We started from an 89-residue minibinder against a RelE/ParE family toxin of a type II toxin-antitoxin system from Alphaproteobacteria. Every structure and outcome here was computed, and no affinity was measured.

The target sequence: MEIVVTRTYARALRKMGVTPAEDAEIRATIAANPLAGDVIPGLDGLRKLRFAFGGRGKRGGGRAVYFLMLADDAAALVFAYAKADREDMTIAQKKMLKQLMEEIRNG

The starting binder: QKIESVDIEFNSYFEDGNEDDEDNKVTPVLFTFKTKDGIYRLLIIIRKKNLEESLRSMIRQIRAFGRKNGLDITNELLIDLLVTVVFNQ

Predicted complex (target, then binder):
């Protein structure tokens, strides 16, 4: 499984204080089971996976990672946010990113 | 030729000085591609009122720039640059 790491994803993790070891766990989780994330309605291929670090539960104010499946064996890590911050992607951003990233892959 | 890194600089402004209308936002984006042989710069203009079209044009311009200068513009790099620009808007 190929993982494309964007600088926006990496910057978001640094702002949230996610360690390199925790980042490696996020990437390994997606690589082992890319279907683990929730599919965004109407935007097939774009998935949202929740993570918790530091002993907090996945539902208890954890973090979310957006990734897009580029192929059966490739995913792009697009964004991450802490749920307490309310800075999730908008529907318009999600749609535009999905469409343009697919166009990049196709040609 | 392999690209070792890309720096991205934004310098947004509002056309006609009308800061009340977000659609008047214009963002010049300066890409600096660093290689072993040197530095290559490309300036792209992103217009908020035509954001998707500006971004599609940006992708085409970066690819053409790579062909012109012998730079290996991979899909992985394009995705990284696209996401970075989108989140600046």
């Amino acid at each position: 499984m190929e993982i494309v790491v964007t600088r926006t994803y990496a910057r978001a993790l640094r702002k949230m204080g996610v360690t390199p070891a925790e980042d490696a766990e996020i990437r390994a989780t997606i690589a082992a089971n890319p279907l683990a994330g929730d599919v965004i309605p109407g935007l097939d291929g774009l998935r949202k996976l929740r993570f918790a670090f530091g002993g907090r539960g996945k539902r208890g104010g954890g973090r979310a990672v957006y990734f897009l499946m580029l192929a059966d064996d490739a995913a792009a890590l697009v964004f991450a946010y802490a749920k307490a911050d309310r800075e999730d992607m908008t529907i318009a951003q999600k749609k535009m990113l999905k469409q343009l990233m697919e166009e990049i892959r196709n040609g | 030729q392999k690209i070792e890194s890309v720096d991205i600089e934004f310098n947004s402004y509002f056309e006609d000085g009308n800061e009340d209308d977000e659609d008047n936002k214009v963002t010049p984006v300066l890409f600096t591609f660093k290689t072993k042989d040197g530095i290559y710069r490309l300036l792209i203009i992103i217009r908020k009122k035509n954001l998707e079209e500006s971004l599609r044009s940006m992708i085409r311009q970066i690819r053409a720039f790579g062909r012109k200068n012998g730079l290996d513009i991979t899909n992985e790099l394009l995705i990284d640059l696209l996401v970075t620009v989108v989140f600046n808007q």

The binder sat on the toxin mainly through two helices. From its first helix, L51, L55 and I59 covered M96, L100 and I104 on the target's C-terminal helix, while R56 formed a salt bridge with target E103. From its second, L78, I79, L82 and V86 leaned on that same helix, and V83 and F87 reached target T8 and nearby hydrophobic residues. Binder E76 lay by target E2 and V4. Target R7 was held by binder D80 and T84, together with V6 and I8 from the first strand.

Each round mutated the best design so far, which we'll call the parent.

## Round 1: D80F/T84E

D80F/T84E was predicted to be tolerated, leaving the parent in place. Both positions, on the binder's second helix, had engaged target R7, with D80 supplying a salt bridge and a hydrogen bond to its backbone. Now F80 packed against target T6, A76 and V78, and E84 hydrogen-bonded to target T6 and T8. The new contacts may have roughly paid for the lost hold on R7.

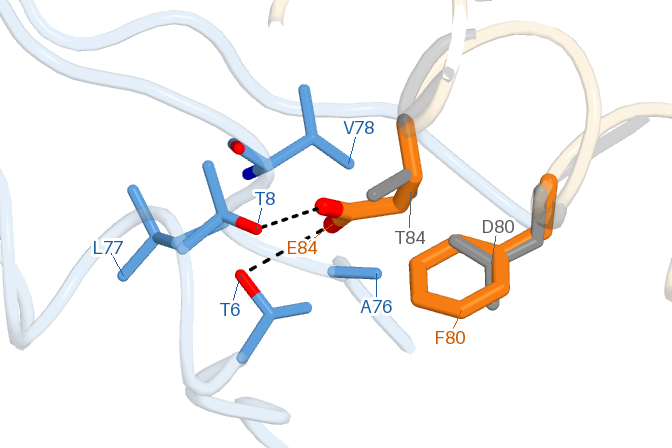
D80F/T84E near target T6, T8, A76 and V78, with the old binder laid onto the new pose, old side chains in gray, new ones in orange and target residues in blue. In every panel, a dashed line is a polar contact in that particular model; the description keeps to bonds found in a majority of the models.

## Round 2: L55V

L55V was expected neither to help nor to hurt, and was not kept. In the binder's first helix, leucine had covered target M96 and L100. Valine still reached both and added Q99, so a smaller hydrophobic side chain seemed sufficient.

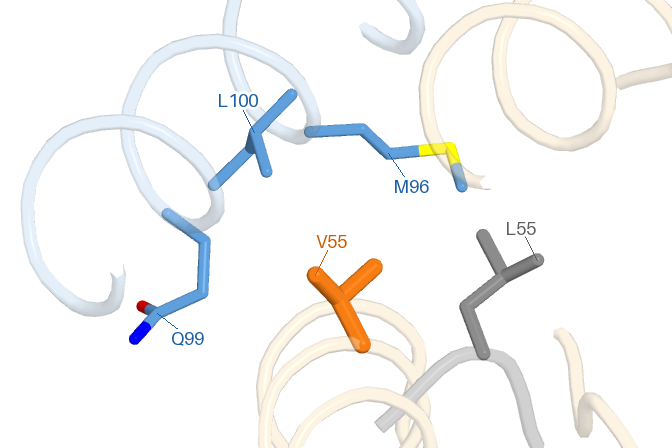
L55V beside target M96, Q99 and L100.

## Round 3: D80L/V86A

With D80L/V86A, the binder was about as likely to bind, by the model, so the parent stayed. L80 exchanged the bonds to target R7 for packing on target A76. A86 only grazed target R86 and L97, where valine had rested on M96 and L97. The pose shifted, and binder D7 took up a salt bridge with R7, perhaps compensating for the missing aspartate.

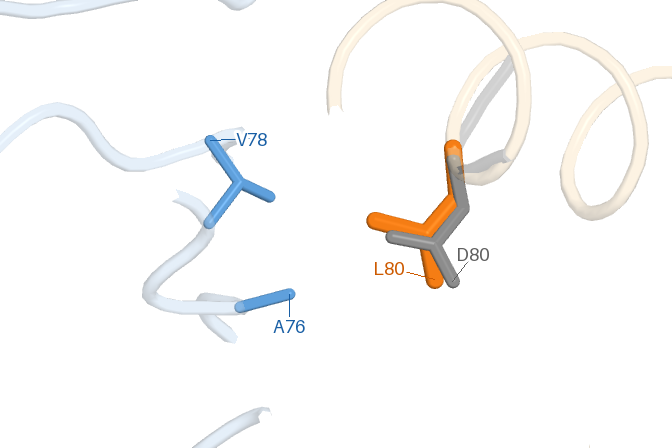
D80L near target A76 and V78, with the old binder laid onto the new pose.

## Round 4: E76A

E76A was predicted to be advantageous, and it became the parent. The glutamate, in the binder's second helix, had packed on target V4 while holding its negative charge near target E2. Alanine kept the packing without the charge. Relief of that repulsion was the likely benefit, possibly aided by alanine's preference for helices.

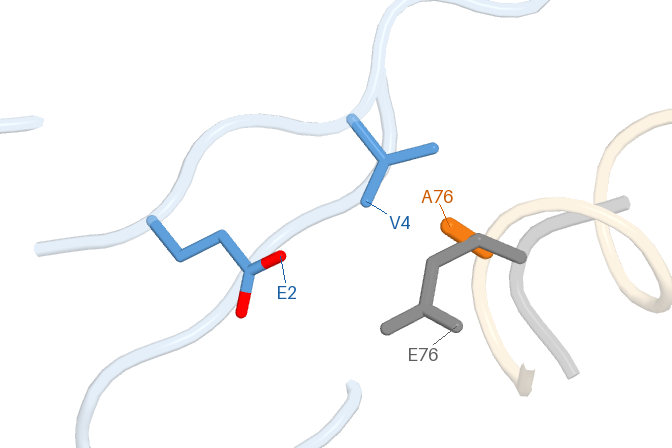
E76A beside target E2 and V4.

## Round 5: D80Y/L82K

D80Y/L82K was predicted to be severely damaging and was dropped. The model could no longer place the binder reliably, so we can reason only from the parent, where D80 bonded to target R7 and L82 touched target I104. Position 80 had already accepted large uncharged residues in other pairs. That cast suspicion on the lysine, a charge facing a hydrophobic surface, though neither mutation was tested alone.

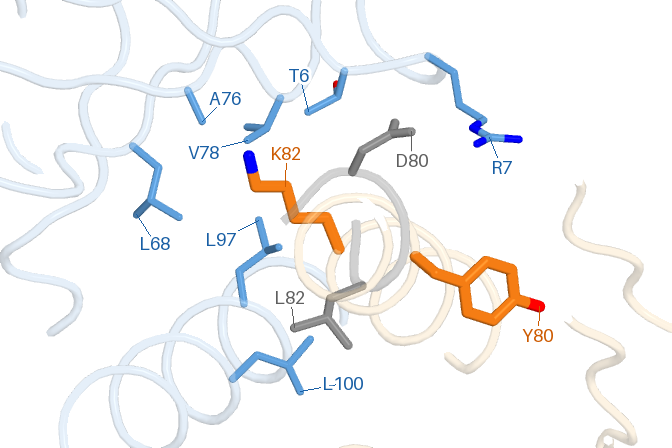
D80Y/L82K laid onto the parent's pose, near target T6, R7, V78, L97 and L100.

## Round 6: R56P

The model rated R56P as tolerated, and the parent was unchanged. Arginine had formed a salt bridge with target E103, whereas proline simply packed on Q99 and E103. Binder R60 lost its bridge to E103 too, suggesting that these charge pairs contributed little. Proline usually strains a helix, but no net cost appeared here.

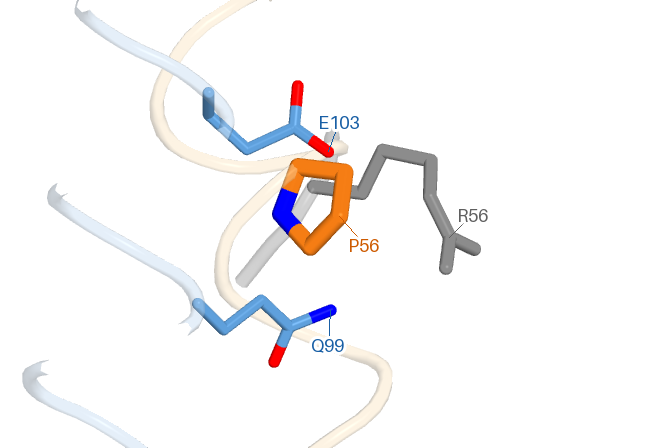
R56P beside target Q99 and E103.

## Round 7: E52H

E52H made no real difference to predicted binding and was set aside. This first-helix glutamate had touched target Q99, and the histidine ring spread across M96, Q99 and L100. Binder R60 again let go of target E103. Broader contact did not add up to a better design.

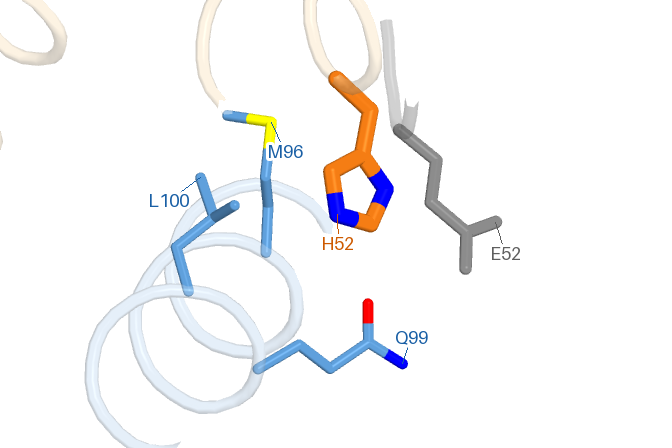
E52H beside target M96, Q99 and L100.

## Round 8: A76D

A76D was expected to hurt badly, so alanine stayed. Where the parent had rested a methyl group on target V4, the variant had no dependable pose at all. Aspartate presumably brought negative charge back near target E2. The original glutamate had still allowed a pose, so charge was probably only part of it: aspartate also offers less hydrocarbon for packing and suits helices less well.

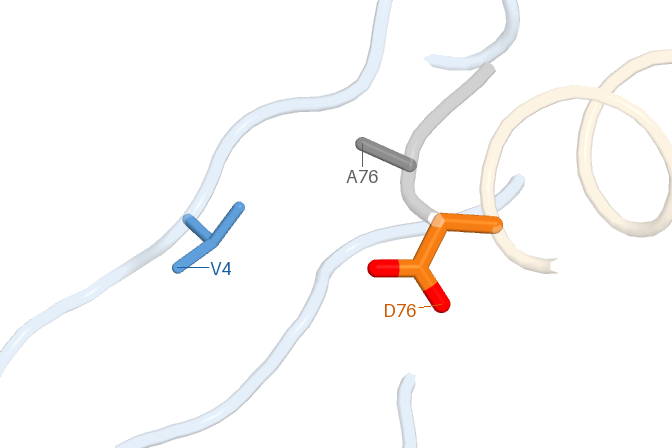
A76D beside target V4.

## Round 9: E52D

For E52D, the prediction was essentially no change, and we kept the parent. The shorter acid still packed on target Q99 and gained a hydrogen bond to it. Such a bond may be worth little when water can satisfy both partners.

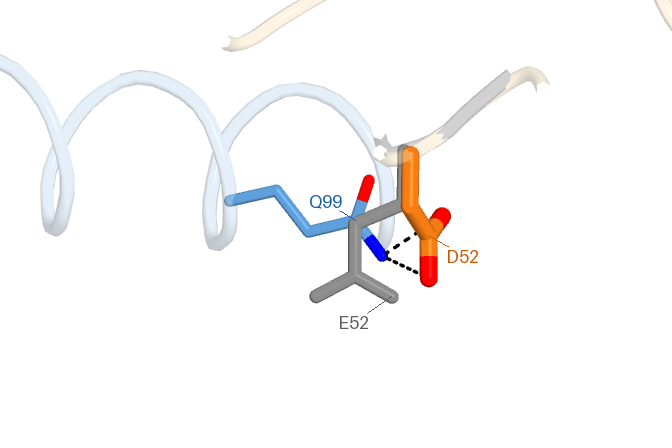
E52D beside target Q99.

## Round 10: A76E/F87E

A76E/F87E was far less likely to bind, by the model, and was discarded. E76 restored the like-charge pairing with target E2, undoing the earlier gain. Near the end of the binder's second helix, F87 had packed among target T8, F79, M89 and Q93. Glutamate hydrogen-bonded to T8 and formed a salt bridge with target R11, but abandoned the other three. Losing that hydrophobic cover probably added to the damage, despite the new polar bonds.

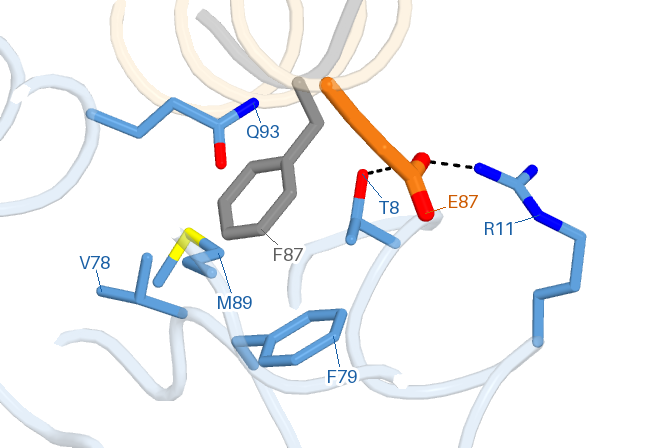
F87E among target T8, R11, F79, M89 and Q93.

## Round 11: R56Q

R56Q was predicted to be tolerated but brought no gain, so it was not adopted. Glutamine stayed against target E103 without a salt bridge, and binder R60's bridge vanished as well. As with proline, the interface seemed able to spare this positive charge.

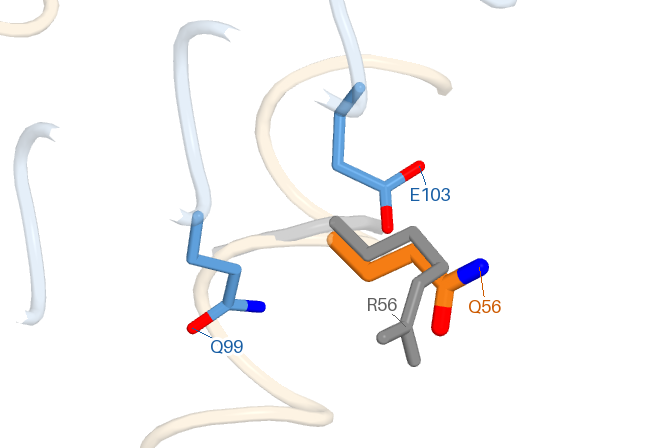
R56Q beside target Q99 and E103.

## Round 12: L55M/L82K

The model expected L55M/L82K to do serious harm, and the parent stood. No trustworthy pose emerged. In the parent, L55 had covered target M96 and L100, and L82 had met target I104. Methionine is a mild substitute at a position that had accepted valine, while L82K had now appeared in two collapses. Lysine was the likelier cause, though it was still not isolated.

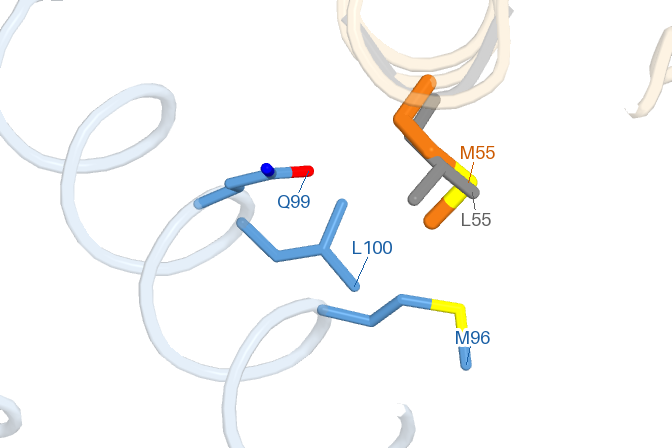
L55M laid onto the parent's pose, beside target M96, Q99 and L100.

## Round 13: L82F/F87Y

L82F/F87Y was predicted to be damaging and was not carried forward. F82 packed on target M96 and L100 instead of I104. Y87 kept target T8 and F79 but lost M89 and Q93. Both side chains had grown, and the extra bulk or tyrosine's hydroxyl may have fitted poorly, though we cannot divide the blame.

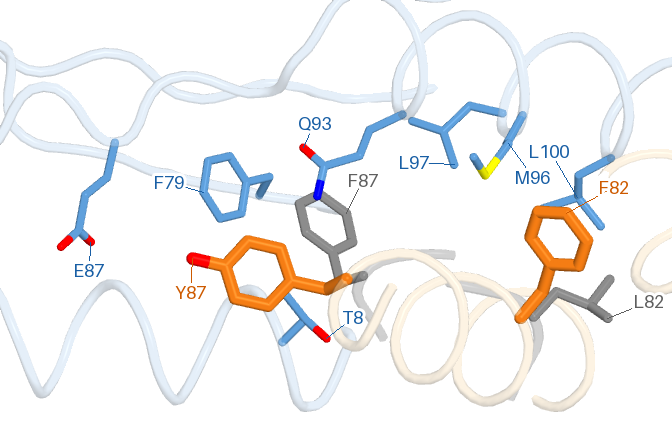
L82F/F87Y among target T8, F79, Q93, M96 and L100.

## Round 14: F14Y/F87L

F14Y/F87L was more likely to bind, by the model, and became the new parent, with E76A retained. Binder position 14, in a loop, had no lasting target contact before or after. L87 reached the same target residues as phenylalanine had: T8, F79, M89 and Q93. A smaller, more flexible hydrophobe may have nestled better there, but an indirect effect of Y14 could not be excluded.

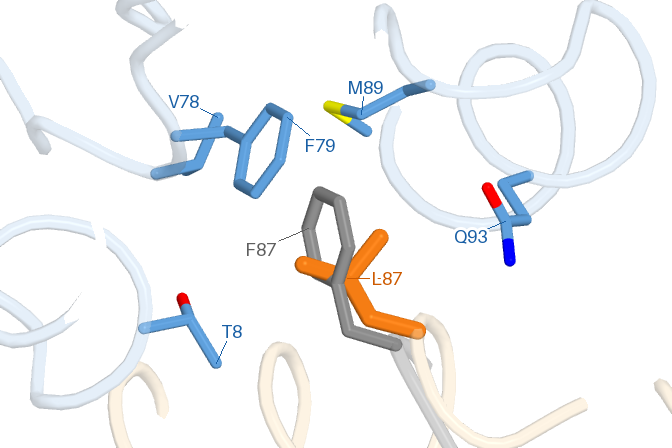
F87L among target T8, V78, F79, M89 and Q93.

## Round 15: N88S

N88S was predicted to be neutral and was left behind. Although next to binder L87, neither asparagine nor serine consistently touched the target, which fitted the lack of effect.

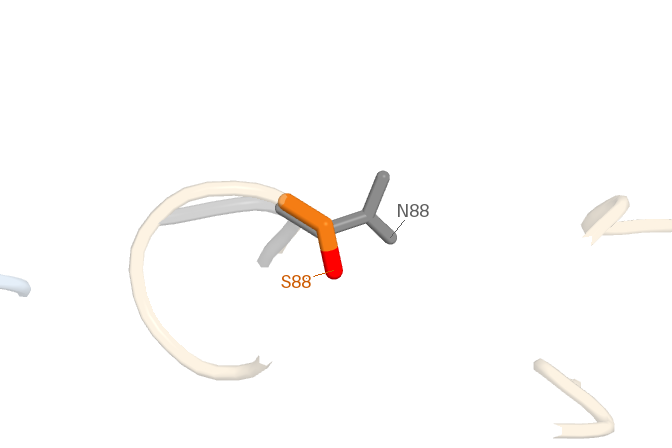
N88S, with no target residue near enough to be drawn.

## Round 16: R60K/D72P

R60K/D72P was expected to help, and both mutations joined the parent. In the first helix, R60 had formed a salt bridge with target E103, while K60 found no regular partner. Position 72, in a binder loop, stayed off the target either way. The contacts did not explain the gain. Proline might have stiffened the loop, but neither mutation was tried separately.

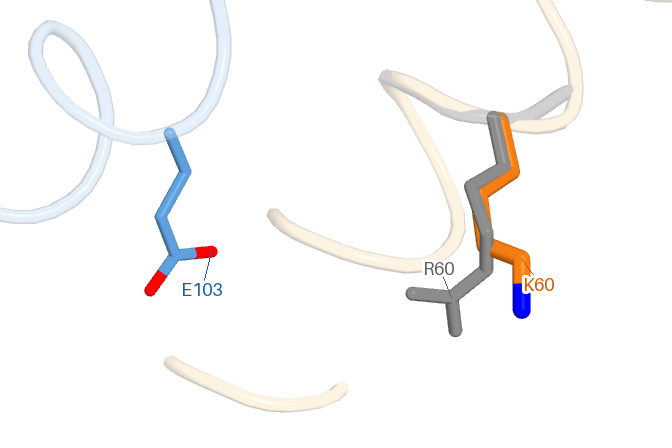
R60K near target E103.

## Round 17: L51F/E52K

L51F/E52K was less likely to bind, by the model, so the parent remained. F51 packed on target M96, as leucine had. E52 had also touched M96 while lying near the like charge of target E103, yet lysine merely brushed Q99 and E103 and formed no salt bridge. Binder L55 lost M96, and binder R63 lost its hydrogen bond to the backbone of target I104. The pair may have unsettled the first helix's fit.

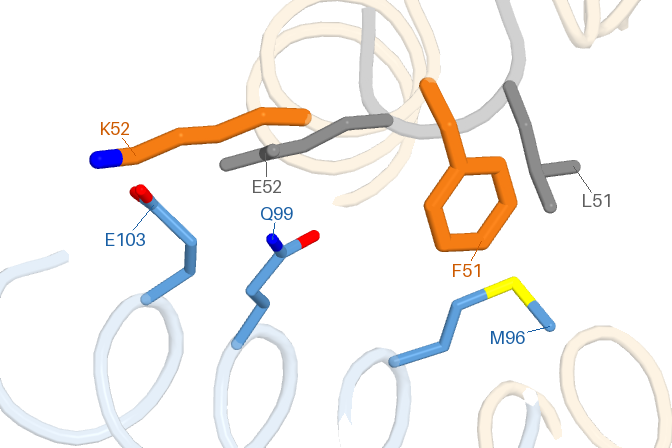
L51F/E52K beside target M96, Q99 and E103.

## The resulting design and its lessons

The best design carried F14Y/R60K/D72P/E76A/F87L. It had a confidently modelled interface and was predicted to be far more likely to bind than the start.

Its sequence: QKIESVDIEFNSYYEDGNEDDEDNKVTPVLFTFKTKDGIYRLLIIIRKKNLEESLRSMIKQIRAFGRKNGLPITNALLIDLLVTVVLNQ

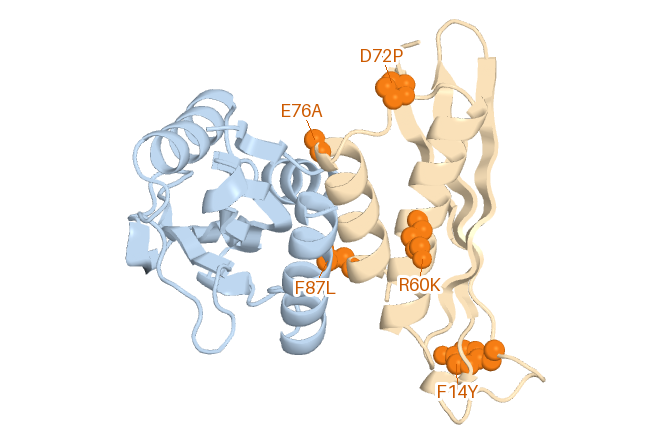
The whole final complex, with the target in pale blue, the binder in pale orange and the side chains that differ from the start as orange spheres.

So what does this target want? The predictions favored hydrophobic cover along its C-terminal helix, from M96 to I104, supplied by binder L51, L55, I59, L78, I79, L82 and V86. Of these, I59, L78 and I79 were never mutated, so their case rested on contacts alone, as did that of binder V83 against target T8, V78 and L97.

At binder position 82, the predictions favored keeping leucine, since every pair containing lysine or phenylalanine there fared worse. At 87, facing target T8, F79 and M89, they favored a hydrophobe, with leucine in the best design and glutamate and tyrosine only in poorer ones. The clearest lesson was position 76, where they favored a small, uncharged alanine on target V4 and argued against either acid near target E2.

The polar contacts looked more negotiable. Binder D80 and T84 held target R7 in the final design, but could be replaced when other contacts formed. Position 56 did without its charge, and 52 accepted histidine or aspartate, though the pair L51F/E52K was unfavorable. Above all, the predictions favored preserving snug hydrophobic packing and avoiding acid at 76, while extra hydrogen bonds and salt bridges brought no evident reward.